Minibinder design against an archaeal RNA polymerase subunit K

The site on DNA-directed RNA polymerase subunit K from Candidatus Bathyarchaeota archaeon poses a problem of mixed chemistry. Its helices expose alanines and isoleucines alongside tyrosines and side chains of both charges, so a binder must cover a nonpolar patch while accommodating polar neighbors. All structures and effects on binding here are computed, not measured, and rest on a prediction model's assessment of the interface.

Target sequence: MALKKRISDNHVVIGPPHLTRYEYETLVAIRAIQIAYGAPAFLSKDELKMIDSSNPIQIAKMEISKKKVPLTICRYLPTGEYQLIPLAWLEVLDE

Starting minibinder, 89 residues: SRPMTKLVLQIILEVLKDLDAGLRKEFKAEGFSDAQIQAKVKATVQPFLKPVFGFVLSMGLDLSDFYNEIKDEEPEVTQAMIQEAIDAL

Folding the sequences together gives this model.
């Protein structure tokens, strides 16, 4: 088992300051599945009216873009060092 | 259980299509050739399924047959295989 070394900085050290396409789609998939299984949405009734609230993917995308859900990602360096990065620290790009 | 499994697989397929399309658009904007884009998209999409299916399995769904088939295929073929499997449920 490779030795894991956690980076404990209070800002993004590993990778770009935004959520990558891969990370974004992974979070959307996981969150949409949680919602499909009955997890409550972190969106207000007004926010839910802006989307198709029967579609768990649309709910997940809005939650992530508005940072309404407390998600954390893990990024690794080739050395085995890693950083746990809260979604709140990352810019979410809509394009 | 089968309607829930089908819904979950449909979510995964839609996300895979979004990932594939988004990556191709981003790599094209960066100036990569079509051959380079195909290789880079495959390298990104192929390992995407493992963490997603791992999470789904942790919730009690049995997608192991899908996962084993998908891990051995190219991303575009993988999407077709997922859809065929959903239709068979």
């Amino acid at each position: 088992m490779a030795l894991k070394k956690r980076i404990s900085d209070n800002h993004v050290v590993i990778g770009p300051p935004h959520l990558t396409r891969y990370e974004y789609e992974t979070l959307v998939a996981i969150r949409a599945i949680q919602i499909a299984y009955g997890a409550p949405a972190f969106l207000s009734k007004d926010e839910l009216k802006m989307i198709d609230s029967s579609n768990p993917i649309q709910i997940a995308k809005m939650e992530i873009s508005k940072k309404k859900v407390p998600l954390t990602i893990c990024r690794y360096l080739p050395t085995g060092e890693y950083q746990l990065i809260p979604l709140a620290w990352l810019e979410v790009l809509d394009e | 259980s089968r309607p829930m499994t089908k819904l979950v697989l449909q979510i995964i397929l839609e996300v895979l299509k979004d990932l594939d399309a988004g990556l191709r658009k981003e790599f094209k904007a960066e100036g990569f050739s079509d051959a380079q884009i195909q290789a880079k998209v495959k390298a990104t999409v192929q390992p995407f399924l493992k963490p997603v299916f791992g999470f789904v399995l942790s919730m009690g769904l049995d997608l192991s047959d899908f996962y084993n088939e998908i891990k051995d295929e190219e991303p575009e073929v993988t999407q077709a295989m997922i859809q065929e499997a959903i239709d068979a449920l």

Trial 1. L19I/G22N edits the binder's first helix, where Leu19 lies against target Arg21 and Glu25, and Gly22 grazes that arginine. Predicted affinity falls sharply, and the model cannot place the variant reliably. Branching near the backbone at 19 or added bulk at 22 may disturb the fit.

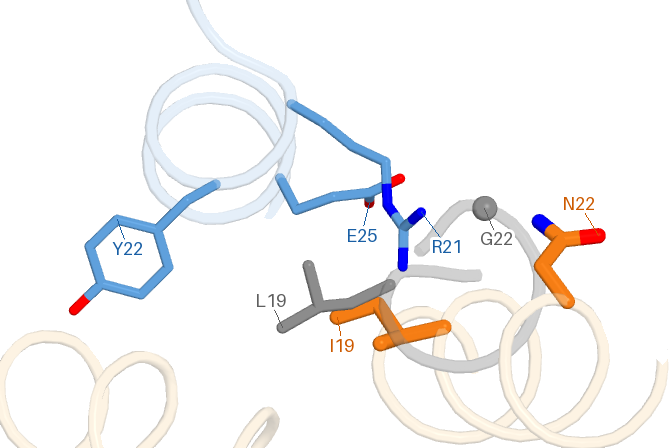
L19I/G22N near target Arg21, Tyr22 and Glu25, with old side chains gray, new ones orange and target residues blue. In every panel, a dashed line is a polar contact in that particular model; the text counts only contacts that most of the models share.

Trial 2. E26Q/F48I replaces binder Glu26, which forms a salt bridge with target Arg21, and Phe48, which rests on target Tyr22, Glu25 and Thr26. The variant is a far poorer predicted binder than the start. No dependable binding arrangement emerges, possibly through loss of the charge, the aromatic surface or both.

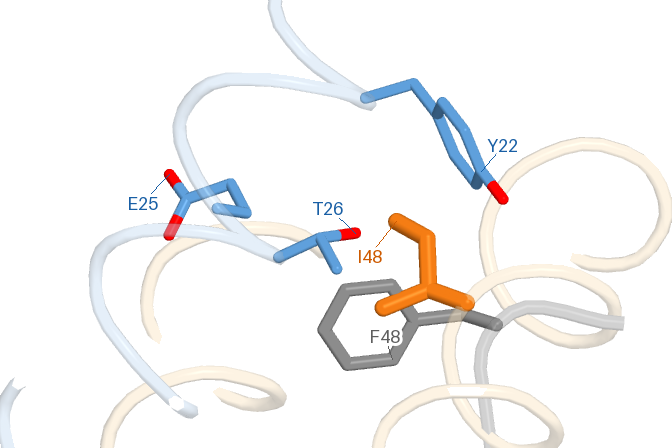
F48I beside target Tyr22, Glu25 and Thr26.

Trial 3. E14Q changes a binder glutamate that touches target Ile57. Predicted affinity rises, making this the best design so far. Gln14 keeps the same contact, and a neutral amide probably costs less than a charge to hold against a hydrocarbon side chain.

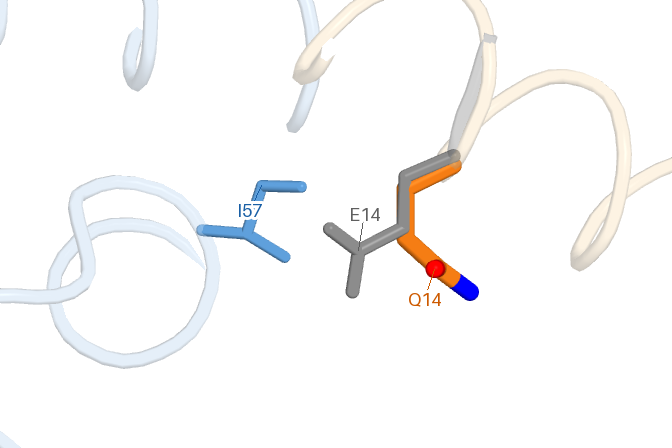
E14Q beside target Ile57.

Trial 4. G22D/M59Y alters binder Gly22, at the fringe of target Arg21, and Met59, which leans on target Tyr37. The calculation strongly disfavors the pair. The model finds no convincing placement, so contacts offer no explanation, although either larger side chain might crowd the interface.

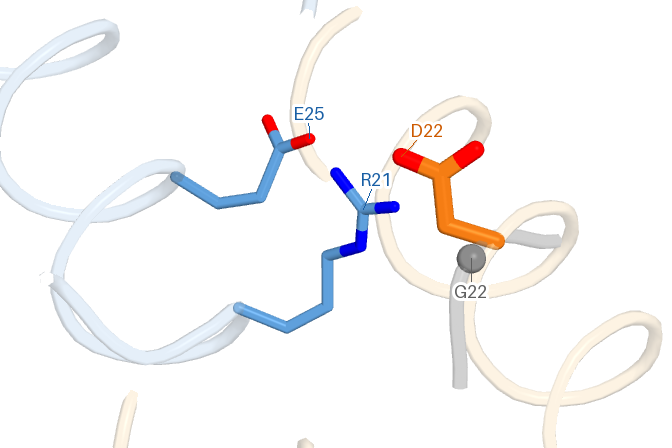
G22D near target Arg21 and Glu25.

Trial 5. D18N/F55W edits binder Asp18, which pairs with target Lys61 close to target Glu25, and Phe55, which covers target Ile30 and Ile33. The result is expected to be a weaker binder. Asn18 loses the salt bridge, Trp55 retains only Ile33, and binder Phe48 and Leu61 also lose some packing. The ion pair may be worth its repulsion from Glu25, or tryptophan may fit the isoleucines less well.

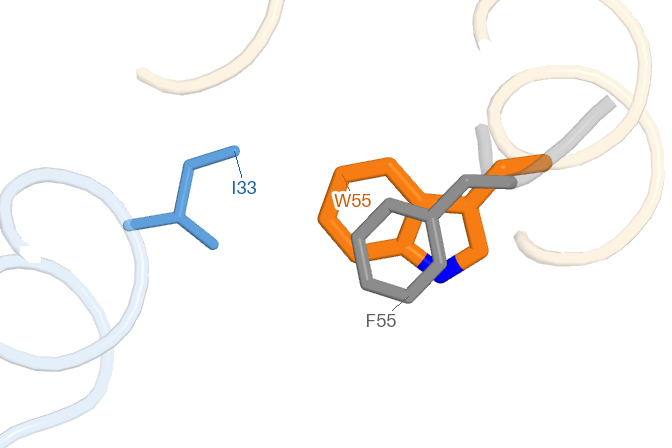
F55W beside target Ile33, with the old binder laid onto the new pose.

Trial 6. I12Q/E26R changes binder Ile12, which brushes target Ile33, and Glu26, the partner of target Arg21. By the model, this variant is much less likely to bind, and its position on the target is uncertain. Charge reversal beside Arg21 is a plausible cause, though a polar group near Ile33 could contribute.

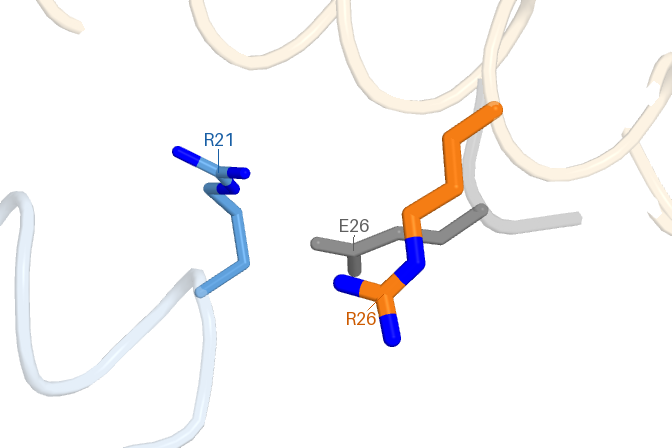
E26R near target Arg21, with the variant laid onto the earlier design's pose.

Trial 7. L7K/T44S replaces binder Leu7, against target Ala36, and Thr44, against target Tyr22. The calculation favors the pair, and both edits carry forward. Lys7 still touches Ala36, while Ser44 largely withdraws from Tyr22. Binder Pro47 now meets that tyrosine with a backbone hydrogen bond, and binder Ile12 settles onto target Ile33. The smaller serine may let the helices seat better, while lysine may suit a partly exposed position.

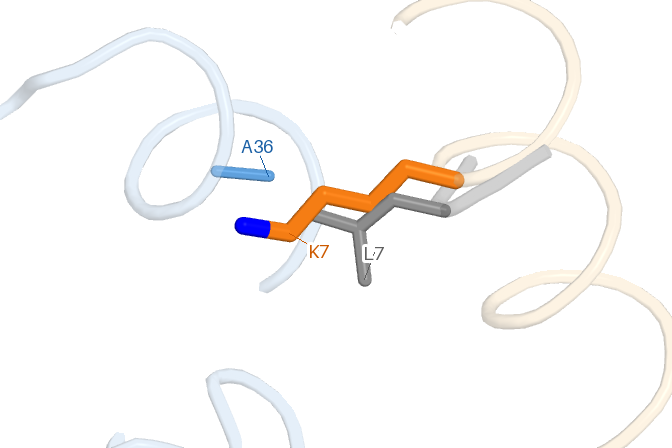
L7K beside target Ala36.

Trial 8. V15H/E26R edits binder Val15, nestled among target Glu25, Ala29 and Ile57, and Glu26, bridged to target Arg21. Predicted affinity drops steeply. His15 hydrogen-bonds to Glu25 and reaches target Val28, but Arg26 faces the like-charged Arg21, and packing shifts along the binder's first helix. Repulsion or crowding probably outweighs the new hydrogen bond.

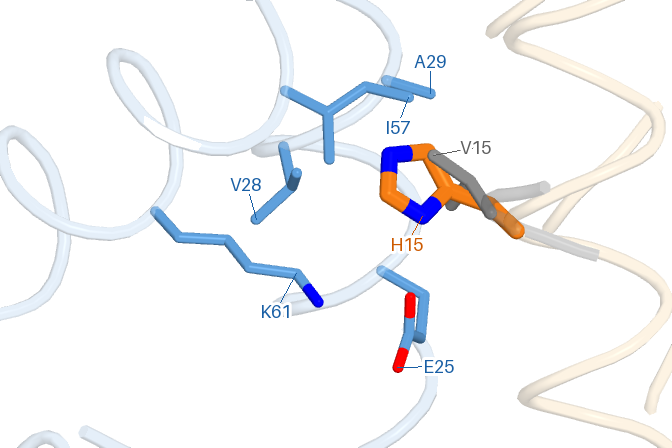
V15H among target Glu25, Val28, Ala29, Ile57 and Lys61.

Trial 9. L19P/L61S exchanges binder Leu19, on target Arg21 and Glu25, and the loop residue Leu61, on target Tyr37. This is a poorer predicted binder. Pro19 keeps only Glu25, Ser61 leaves the target, and binder Pro47 loses its hydrogen bond, despite some new packing along the second helix. Proline may also distort the first helix, since it lacks a backbone hydrogen-bond donor.

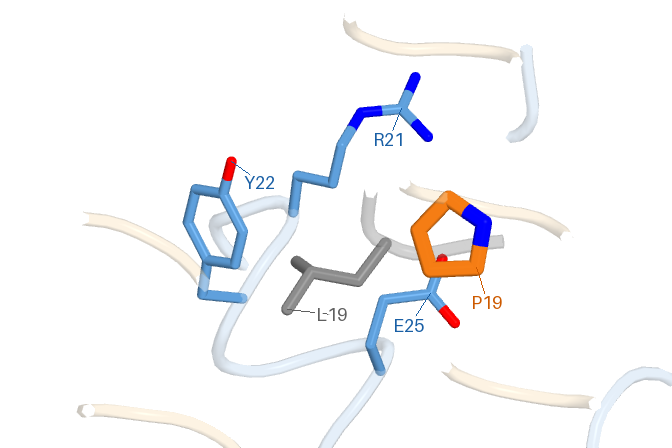
L19P near target Arg21, Tyr22 and Glu25.

Trial 10. D18E lengthens the binder acid that sits between target Lys61 and Glu25. Predicted affinity is essentially unchanged, and the edit is not kept. Glu18 has the same salt bridge and the same acidic neighbor, which suggests a similar balance of attraction and repulsion.

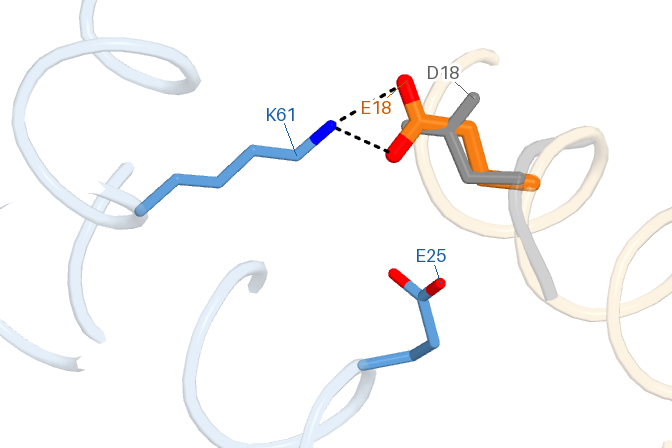
D18E with target Glu25 and Lys61.

Trial 11. M4Y/K7W puts aromatic rings in place of binder Met4, touching target Tyr37, and Lys7, touching target Ala36. The model rates the variant less likely to bind. Both contacts persist and Trp7 also reaches target Pro56, so the contacts do not explain the decline.

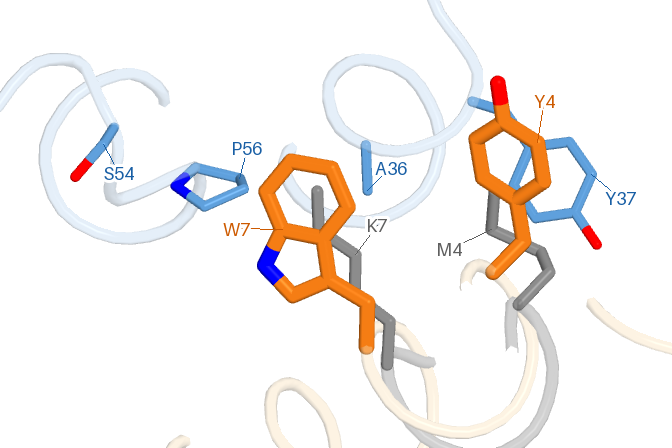
M4Y/K7W near target Ala36, Tyr37, Ser54 and Pro56.

Trial 12. K7A/E26K changes binder Lys7, beside target Ala36, and Glu26, paired with target Arg21. A much weaker binder is expected, and no trustworthy complex is predicted. As in trials 6 and 8, a positive charge facing Arg21 is a likely liability, though shortening residue 7 may matter too.

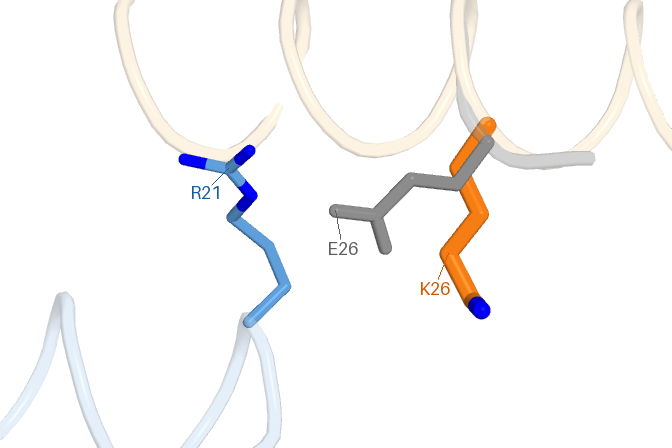
E26K near target Arg21, with the variant laid onto the earlier design's pose.

Trial 13. P47D/P51E edits the binder's second helix, where Pro47 touches and hydrogen-bonds to target Tyr22, and Pro51 skims target Tyr22 and Thr26. The variant is a better predicted binder and becomes the best design so far. Asp47 preserves the old contacts, while Glu51 hydrogen-bonds to Tyr22 and lies against Thr26; binder Phe48 lets go of target Glu25. The gain could reflect the new bond, a more regular helix without these prolines, or both.

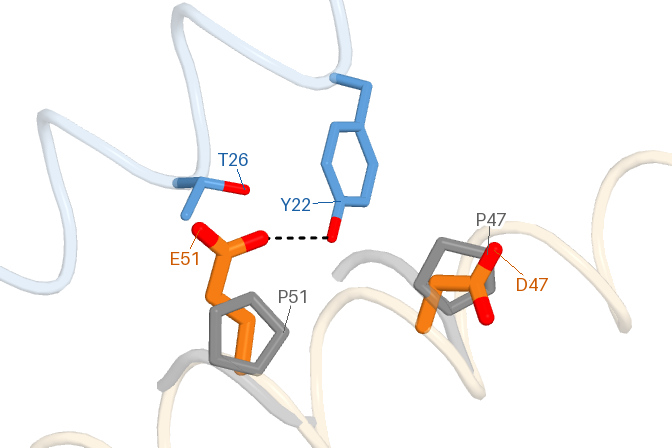
P47D/P51E beside target Tyr22 and Thr26.

Trial 14. D18E/T78I alters binder Asp18, near target Lys61 and Glu25, and Thr78, a fourth-helix residue with no lasting target contact. Predicted affinity rises, and both edits are kept. Glu18 interacts as the aspartate did, Ile78 stays off the target, and binder Met4, Met59 and Leu61 shed some packing, leaving the gain unexplained by contacts. D18E alone was neutral on an earlier design, so an indirect effect of Ile78 is possible.

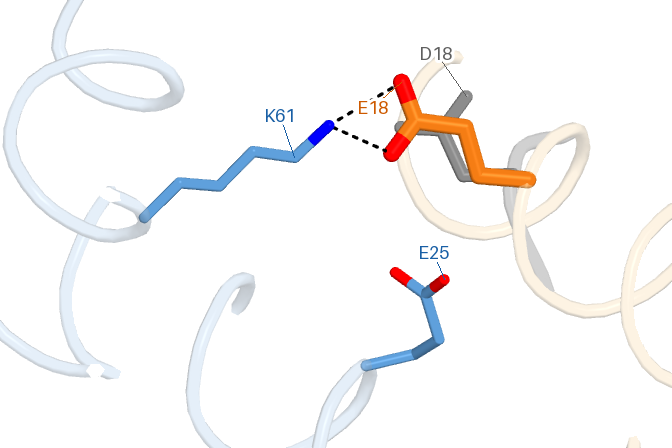
D18E beside target Glu25 and Lys61.

Trial 15. S44T/L61M changes binder Ser44 and Leu61, in glancing contact with target Tyr22 and Tyr37, respectively. The calculation shows no clear preference, so neither edit is kept. Binder Thr44 and Phe48 now rest against Tyr22, but binder Glu51 loses its hydrogen bond there, and Met61 remains peripheral. The gains and losses may cancel.

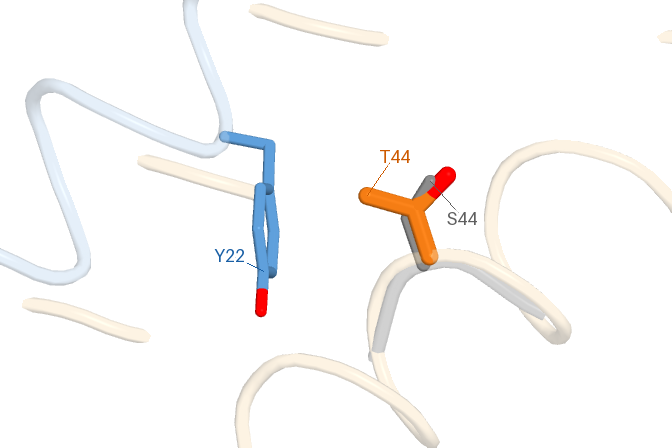
S44T beside target Tyr22.

Trial 16. E26D/M59L edits binder Glu26, bridged to target Arg21, and Met59, against target Tyr37. Predicted affinity holds about level, and the best design so far stays. Asp26 retains the bridge and Leu59 the tyrosine contact. Binder Gly22 and Phe48 gain backbone hydrogen bonds to the target, while binder Leu19 slips off Arg21. At 26, charge appears to matter more than length.

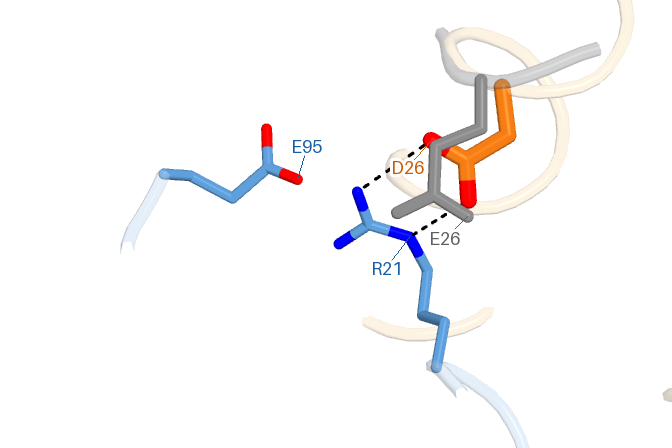
E26D with target Arg21 and Glu95.

Trial 17. L19R/M59W replaces binder Leu19, lying across target Arg21 and Glu25, and Met59, on target Tyr37. The pair is heavily disfavored by the calculation. Arg19 forms a salt bridge with Glu25 but leaves Arg21, and Trp59 spans target Gln34 and Tyr37. The added contacts may not repay the cost of burying a charge or accommodating a bulky ring.

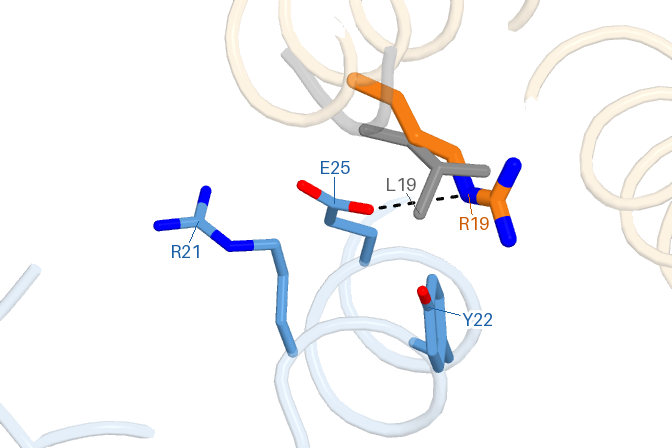
L19R near target Arg21, Tyr22 and Glu25.

The best design overall comes from trial 14 and carries L7K/E14Q/D18E/T44S/P47D/P51E/T78I. It is expected to be a far stronger binder than the start, and its interface is modelled with confidence.

Final sequence: SRPMTKKVLQIILQVLKELDAGLRKEFKAEGFSDAQIQAKVKASVQDFLKEVFGFVLSMGLDLSDFYNEIKDEEPEVIQAMIQEAIDAL

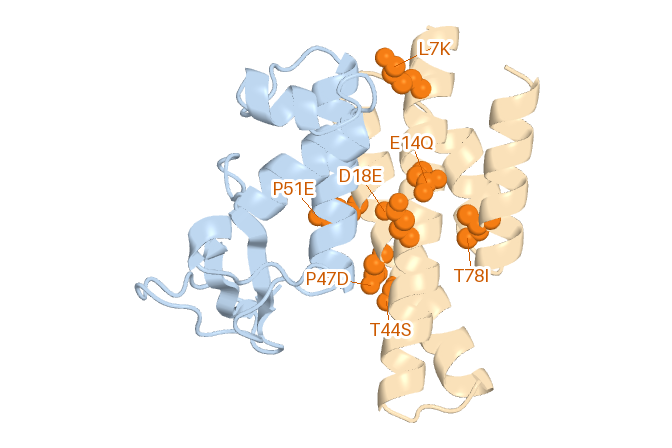
The whole final complex, with the target pale blue, the binder pale orange and side chains that differ from the start as orange spheres.

The predictions favor a binder that lays two helices over the target's nonpolar patch. Binder Val8, Ile11, Val15, Phe48, Val52 and Phe55 cover the surface around target Ala29, Ile33 and Ile57, while binder Met4 and Met59 meet target Tyr37. Beside Ile57, neutral glutamine is preferred to glutamate at binder position 14, the only gain traced to a single edit.

Around that core, the favored designs keep an acid at 26 for target Arg21, an acid at 18 for target Lys61, and leucine at 19. They also carry Asp47 with Glu51 at target Tyr22, and Lys7 with Ser44, each supported as a pair. The predictions argue against neutralizing or reversing the charge at 26, replacing Leu19, enlarging Gly22, or adding bulkier rings at binder positions 4, 7, 15, 55 and 59, though all of these warnings come from combined edits.